Designing a minibinder against an oxidized purine nucleoside triphosphate hydrolase

The target is an oxidized purine nucleoside triphosphate hydrolase from Eubacteriales, possibly a single domain of it.

Target sequence: MLREKLFTLCIITNENRVLLQLRKKPPFAGKWNAPGGKVEVNEDLYQACIREVYEETGIILISPNLVSIVDFENTDVLTRIYVFHAEEYSGVPIQYSEEGKLEWFPINNLDKHKTDFAIGLDWLINLANKKTNKVIEMVF

The starting binder has 64 residues: MEEVKDLNVESERIGDTVYIDVELLNKDGEVIAEKEVRAKSDEELDDEIINDIAGIYVGIYEYL

Structure prediction before any mutation:
């Protein structure tokens, strides 16, 4: 039986901007990534997404939408990232947290920041912003 | 690892699965890596979505 590592990632958008966090810890220390983290044992995926975003940003998501599942397989481990998109929330994101600095980035210029972003984040943001009606599963 | 300068993307839908062949190219146009990515959705995956998925692989490759 493969070990599973389950994570959430939430693409939070507002008025053509995406909320990103400058990571302090591996993986992606020194890179901007979307808020997210490990899914806890027996934790509902949507509750995990909402919990991680609240812990990292102080905002409370309203009805985040699951848009993608990204799988990475090797012989012994399945790493699965549940990618959510959210456009509605309450509260105001904190600017500085122990998890890292938070900033809004314009979505239409993501390619200018490619080397500043976590792996594939710019492509994931583009995909989420297409607002497809069905979940897209991809296996790498 | 050599720097990725370009990519070739070909895809084929078989049933509910789109098989996406991604070749990564160096500055001389030589293939330096390739991957078959599998994508599943009840929604039709247009070329823009397929290119976004291929781009995720570029990010993965460059991280390693």
């Amino acid at each position: 039986m493969l070990r599973e590592k389950l994570f959430t990632l939430c693409i939070i958008t507002n008025e053509n901007r995406v909320l990103l966090q400058l990571r302090k810890k591996p993986p992606f220390a020194g890179k901007w990534n979307a808020p997210g983290g490990k899914v806890e044992v027996n934790e509902d995926l949507y509750q995990a997404c909402i919990r991680e975003v609240y812990e990292e940003t102080g905002i409370i998501l309203i009805s985040p939408n699951l848009v993608s599942i990204v799988d990475f397989e090797n012989t012994d481990v399945l790493t699965r990232i549940y990618v959510f998109h959210a456009e509605e929330y309450s509260g105001v994101p904190i600017q500085y947290s122990e998890e890292g600095k938070l900033e809004w980035f314009p979505i239409n210029n993501l390619d200018k920041h490619k080397t500043d972003f976590a792996i594939g984040l710019d492509w994931l943001i583009n995909l989420a912003n297409k607002k497809t009606n069905k979940v897209i599963e991809m296996v790498f | 690892m050599e720097e990725v300068k370009d990519l070739n993307v070909e895809s084929e839908r078989i049933g509910d699965t789109v098989y996406i062949d991604v070749e990564l190219l160096n500055k001389d146009g030589e293939v330096i890596a390739e991957k078959e990515v599998r994508a599943k959705s009840d929604e039709e995956l247009d070329d823009e979505i397929i290119n976004d998925i291929a781009g995720i692989y570029v990010g993965i490759y460059e991280y390693l």

The site covers the target's C-terminal strand and the preceding helix and loop. The binder's third strand runs alongside target E137 and V139, its next loop meets target T132 to I136, and its helix lies against target W123, L127 and F140. All structures and binding effects here are computed, not measured. Each design is compared with the parent, the best design so far, and substitutions always refer to the binder.

A quick pass on I49E, G59P and Y63F predicts little change in binding. Helix position 49 trades contacts with target L127, K130 and I136 for a salt bridge to K134. P59 rests on target I119, F63 loses target F28, and binder E43 loses its hydrogen bonds to the target backbone. Gains and losses may cancel, and the parent stays.

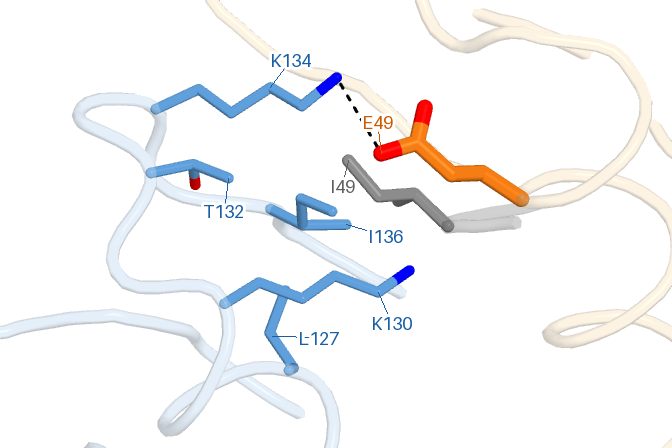
I49E, with the old side chain gray, the new one orange, and target L127, K130, K134 and I136 blue. These views use one predicted model apiece and draw its polar contacts as dashes; some don't hold up in repeat predictions, and the text doesn't count them.

As I read the prediction, S41T with E48D is a gain for binding. In the loop, T41 keeps the hydrogen bond to the target V135 backbone and the contact with I136, which binder E43 now also reaches. The shorter D48 gives up a salt bridge to target K130. Threonine's branching may steady the loop, though neither substitution is isolated. Both carry forward.

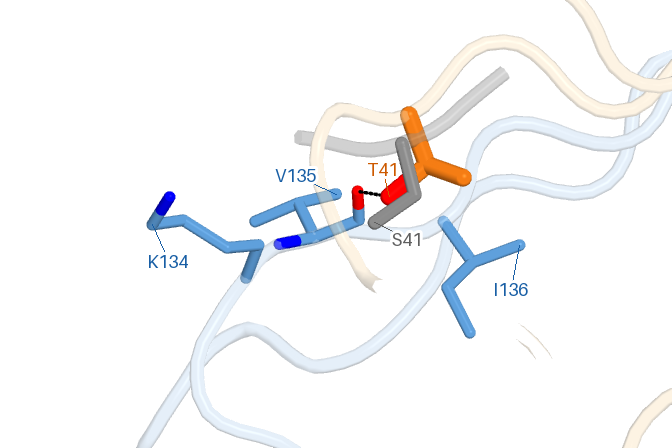
S41T beside target K134, V135 and I136.

If I53G and Y57F go ahead, the parent is expected to remain by far the better binder. In the parent's helix, I53 contacts target M138 and Y57 contacts F140. The new design has no reliable placement. Glycine removes a hydrophobic side chain and tends to loosen helices, a plausible cause.

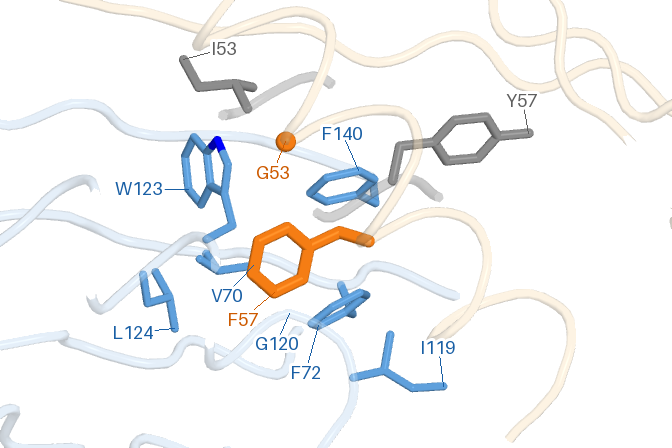
I53G and Y57F near target F72, W123, L124 and F140.

Incorporating D42Y and I56N is predicted to reduce affinity sharply. Loop residue D42 only grazes target K134, whereas I56 sits among target W123, L124, M138 and F140. The binder's position becomes uncertain, perhaps because a polar amide suits that greasy patch poorly.

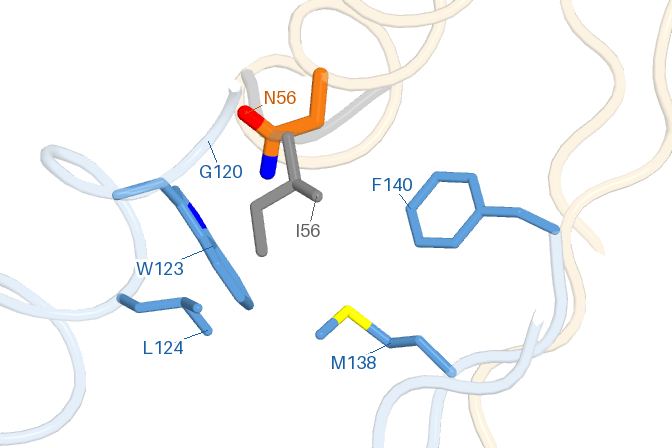
I56N among target W123, L124, M138 and F140.

Modelling R38Y, I53Q and I60T suggests much poorer binding, with no trustworthy arrangement of the complex. R38 pairs with target V139 through the backbone, which tyrosine could also do. I suspect the helix, where isoleucines facing target M138, F72, I119 and F140 become more polar.

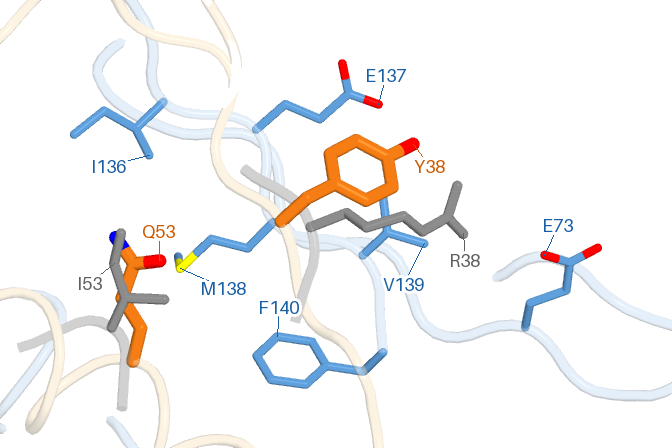
I53Q and R38Y near target E137, M138, V139 and F140.

A first look at V37F, G55L and I56T predicts badly weakened binding, and the complex cannot be placed reliably. Strand residue V37 touches target F140, and the G55 backbone hydrogen-bonds to target W123. Larger side chains may crowd both spots, while threonine offers less hydrophobic surface at 56.

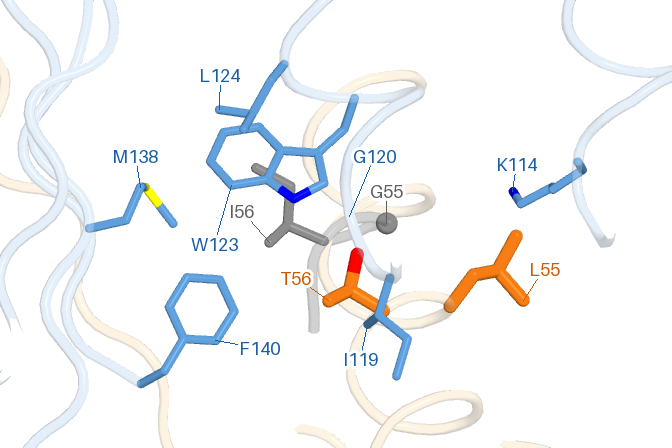
G55L and I56T near target I119, W123, L124 and F140.

I read D48Y with G59S as a predicted gain for binding. Position 48 only brushes target K130 either way. S59, in the helix, contacts target I119 more fully than glycine and hydrogen-bonds to W123, although binder I60 loses I119. The contacts point to serine without proving it responsible. Both join the parent.

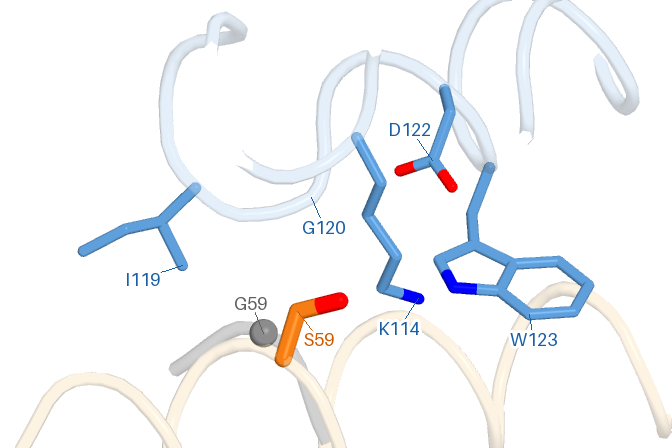
G59S beside target I119, G120 and W123.

With V37S and E43I in place, the parent is expected to bind far better than the new design, whose pose is unresolved. Serine removes hydrophobic surface beside target F140. Isoleucine replaces a loop glutamate that lies against target T132, K134 and I136 and hydrogen-bonds to the N133 and K134 backbone. Either change could be costly.

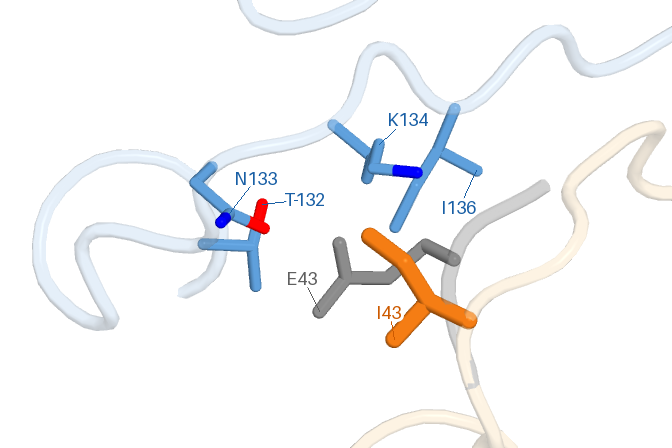
E43I beside target T132, N133, K134 and I136.

Adding K40D and S59E is predicted to cut affinity steeply. D40 keeps the backbone pairing with target E137 but puts a negative charge beside it. E59 swaps the hydrogen bond to target W123 for a salt bridge with K114. Binder T41 and E43 lose their bonds to target V135 and N133, so repulsion may be unsettling the neighboring loop.

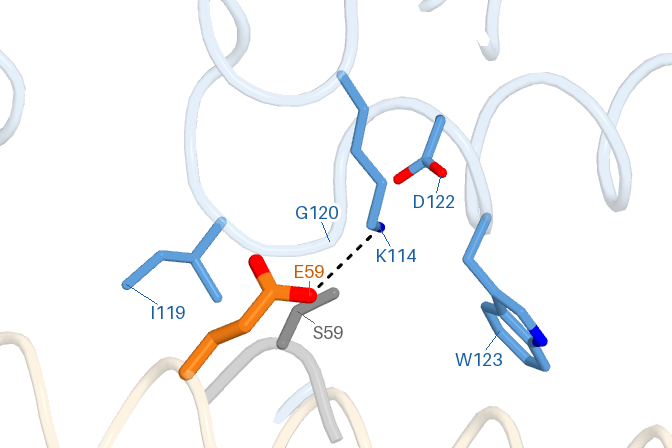
S59E near target K114, I119 and W123.

Evaluating R38K, N51K and Y63A suggests better predicted binding. K38 keeps the backbone pairing with target V139 but loses the other contact there. K51 hardly reaches target W123, like the asparagine, and A63 still touches target I119. Binder D52 gains a hydrogen bond to the target L127 backbone, but the contacts single out no substitution. All three carry forward.

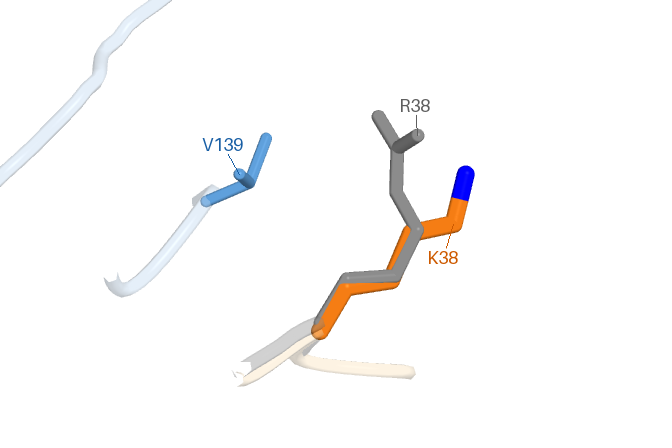
R38K beside target V139.

A quick pass on A39D and I56V predicts a severe loss of binding, with no dependable pose. Aspartate brings charge to a strand position at the edge of target I136 and E137. Valine may leave the patch around target W123 and F140 underfilled. The two effects cannot be separated.

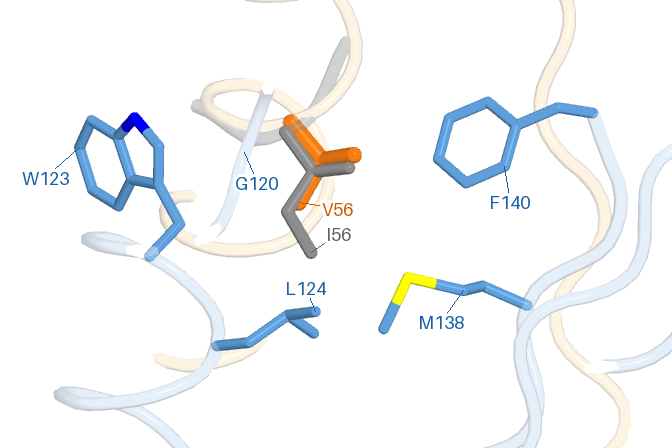
I56V among target W123, L124, M138 and F140.

The way I see it, I49W with S59I is a large predicted loss. W49 keeps target L127 and K130 and adds I136, while I59 still meets target I119. However, binder T41 and E43 lose their hydrogen bonds to target V135 and N133. The added bulk may be pushing the loop out of position.

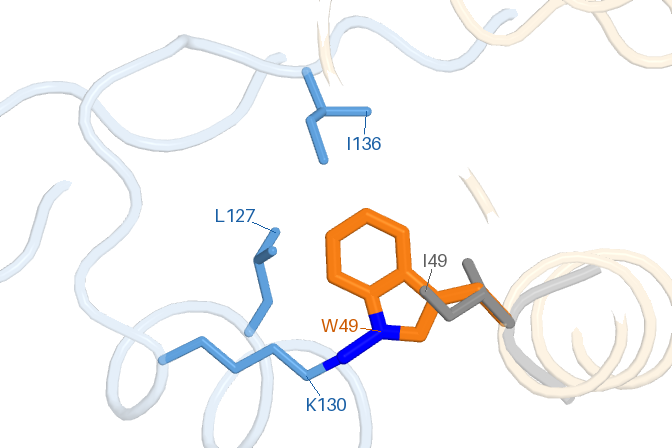
I49W near target L127, K130 and I136, with the old binder laid onto the new pose.

If D42E and Y48D go ahead, the parent is expected to be roughly matched. The longer E42 forms a salt bridge with target K134, and position 48 stays marginal to target K130. Tyrosine therefore seems dispensable there, unless the effects offset each other. The parent stays.

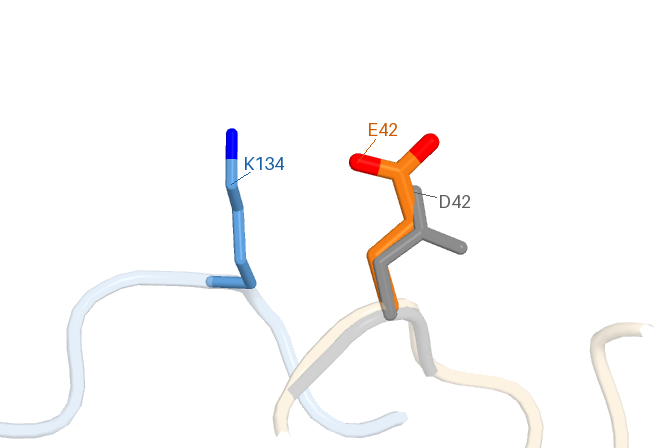
D42E beside target K134.

Incorporating I49S and D52M is predicted to lower affinity greatly. S49 loses target L127 and scarcely reaches K130. M52 keeps target W123 but gives up N126, L127 and the salt bridge to K130. The loop's bonds to target V135 and N133 also go. This end of the binder helix probably needs its grip on the target helix.

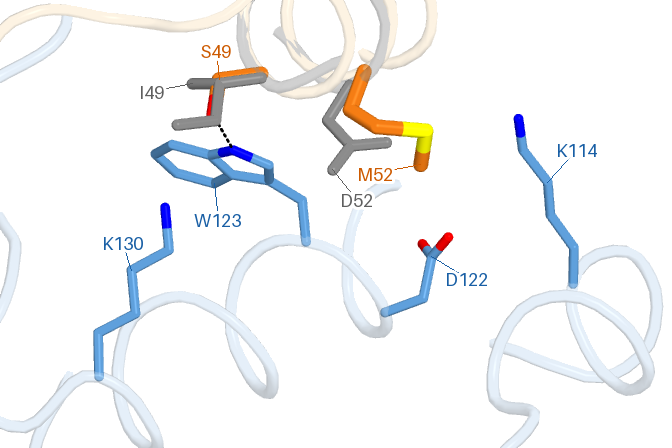
I49S and D52M near target W123 and K130, with the old binder laid onto the new pose.

Modelling D42E with A63S suggests essentially unchanged binding. E42 again forms the salt bridge with target K134, and S63 touches target I119 as alanine does. The bridge may be exposed to water, where charge pairs often add little. Neither substitution is kept.

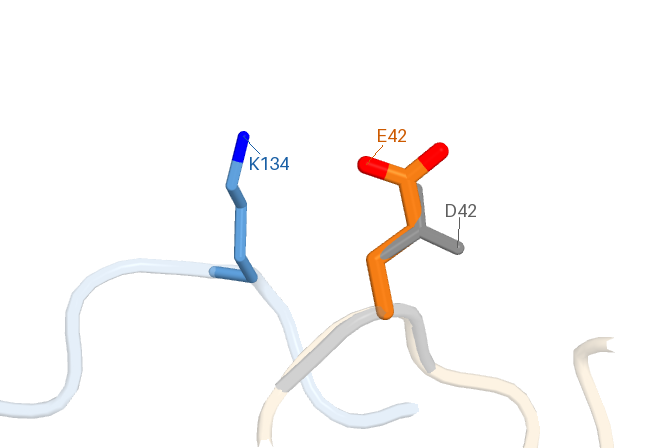
D42E and target K134.

A first look at I53A and I56M predicts much weaker binding. A53 only skims target M138. M56 keeps target W123 and F140 but exchanges L124 and M138 for V70 and G120, and binder T41 loses its bond to target V135. Hydrophobicity alone appears insufficient, and shape probably matters too.

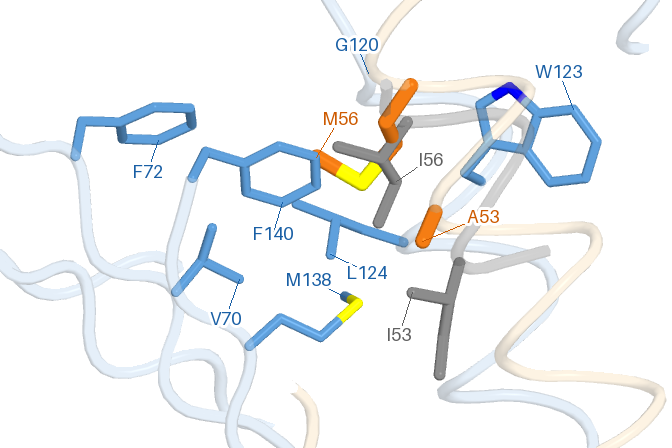
I53A and I56M near target V70, W123, M138 and F140.

As I read it, K35F with K51W is a heavy predicted loss. The strand's K35 lies against target F140, while F35 makes no lasting target contact. W51 remains peripheral to target W123, and binder D52 loses its hydrogen bond to target L127. These modest changes do not fully explain the drop.

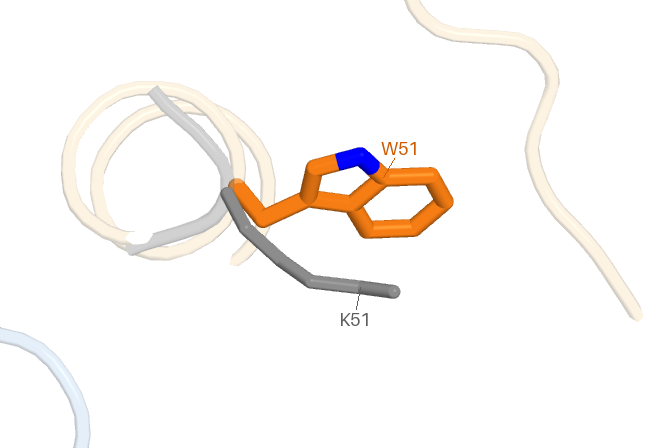
K51W, with no target residue close enough to be drawn.

If V37Y, E43Y and I56L go ahead, the parent is expected to be much the stronger binder. No convincing pose emerges. Tyrosine may crowd target F140 from position 37 and disrupt the loop's bonds to target N133 and K134 from 43. Leucine changes the branching at 56, but its own effect is unknown.

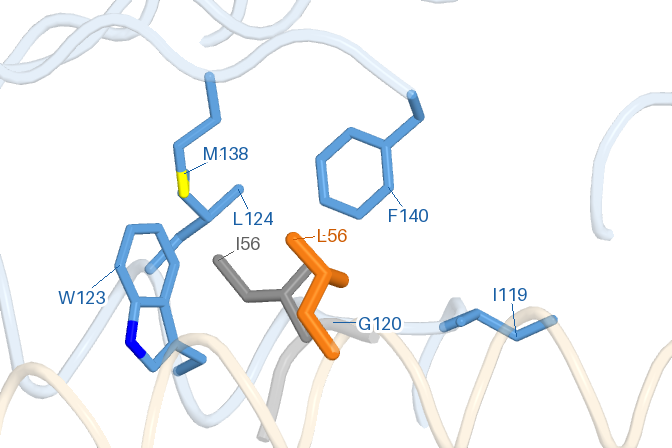
I56L among target W123, L124, M138 and F140.

The best design carries R38K, S41T, E48Y, N51K, G59S and Y63A. It is predicted to bind far better than the start, with a confidently modelled interface.

Final sequence: MEEVKDLNVESERIGDTVYIDVELLNKDGEVIAEKEVKAKTDEELDDYIIKDIAGIYVSIYEAL

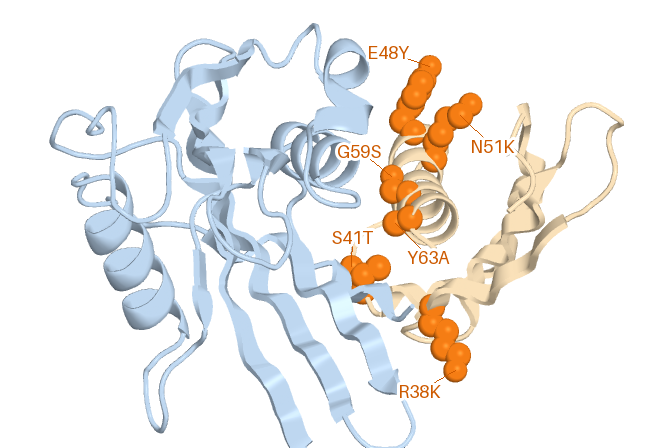
The final complex, with the target pale blue, the binder pale orange, and side chains that differ from the start as orange spheres.

For this target, the predictions favor a hydrophobic helix face with binder I53, I56, Y57 and I60 covering target F72, W123, L124, M138 and F140, and with V37 and K35 also meeting F140. Every design altering 37, 53 or 56 fares far worse, though always with other substitutions present. Binder I49 and acidic D52 hold target L127 and K130, and small residues at 55 and 59 suit the surface around target W123 and I119.

They also favor backbone pairing from binder K38 and K40 to target V139 and E137, followed by a loop in which T41 and E43 hydrogen-bond to the target backbone. Binder positions 42, 48 and 63 look more tolerant, and added salt bridges bring no evident gain. The changes to avoid appear to be polar or reshaped residues in the hydrophobic patch, negative charge beside target E137, and bulk that displaces the loop.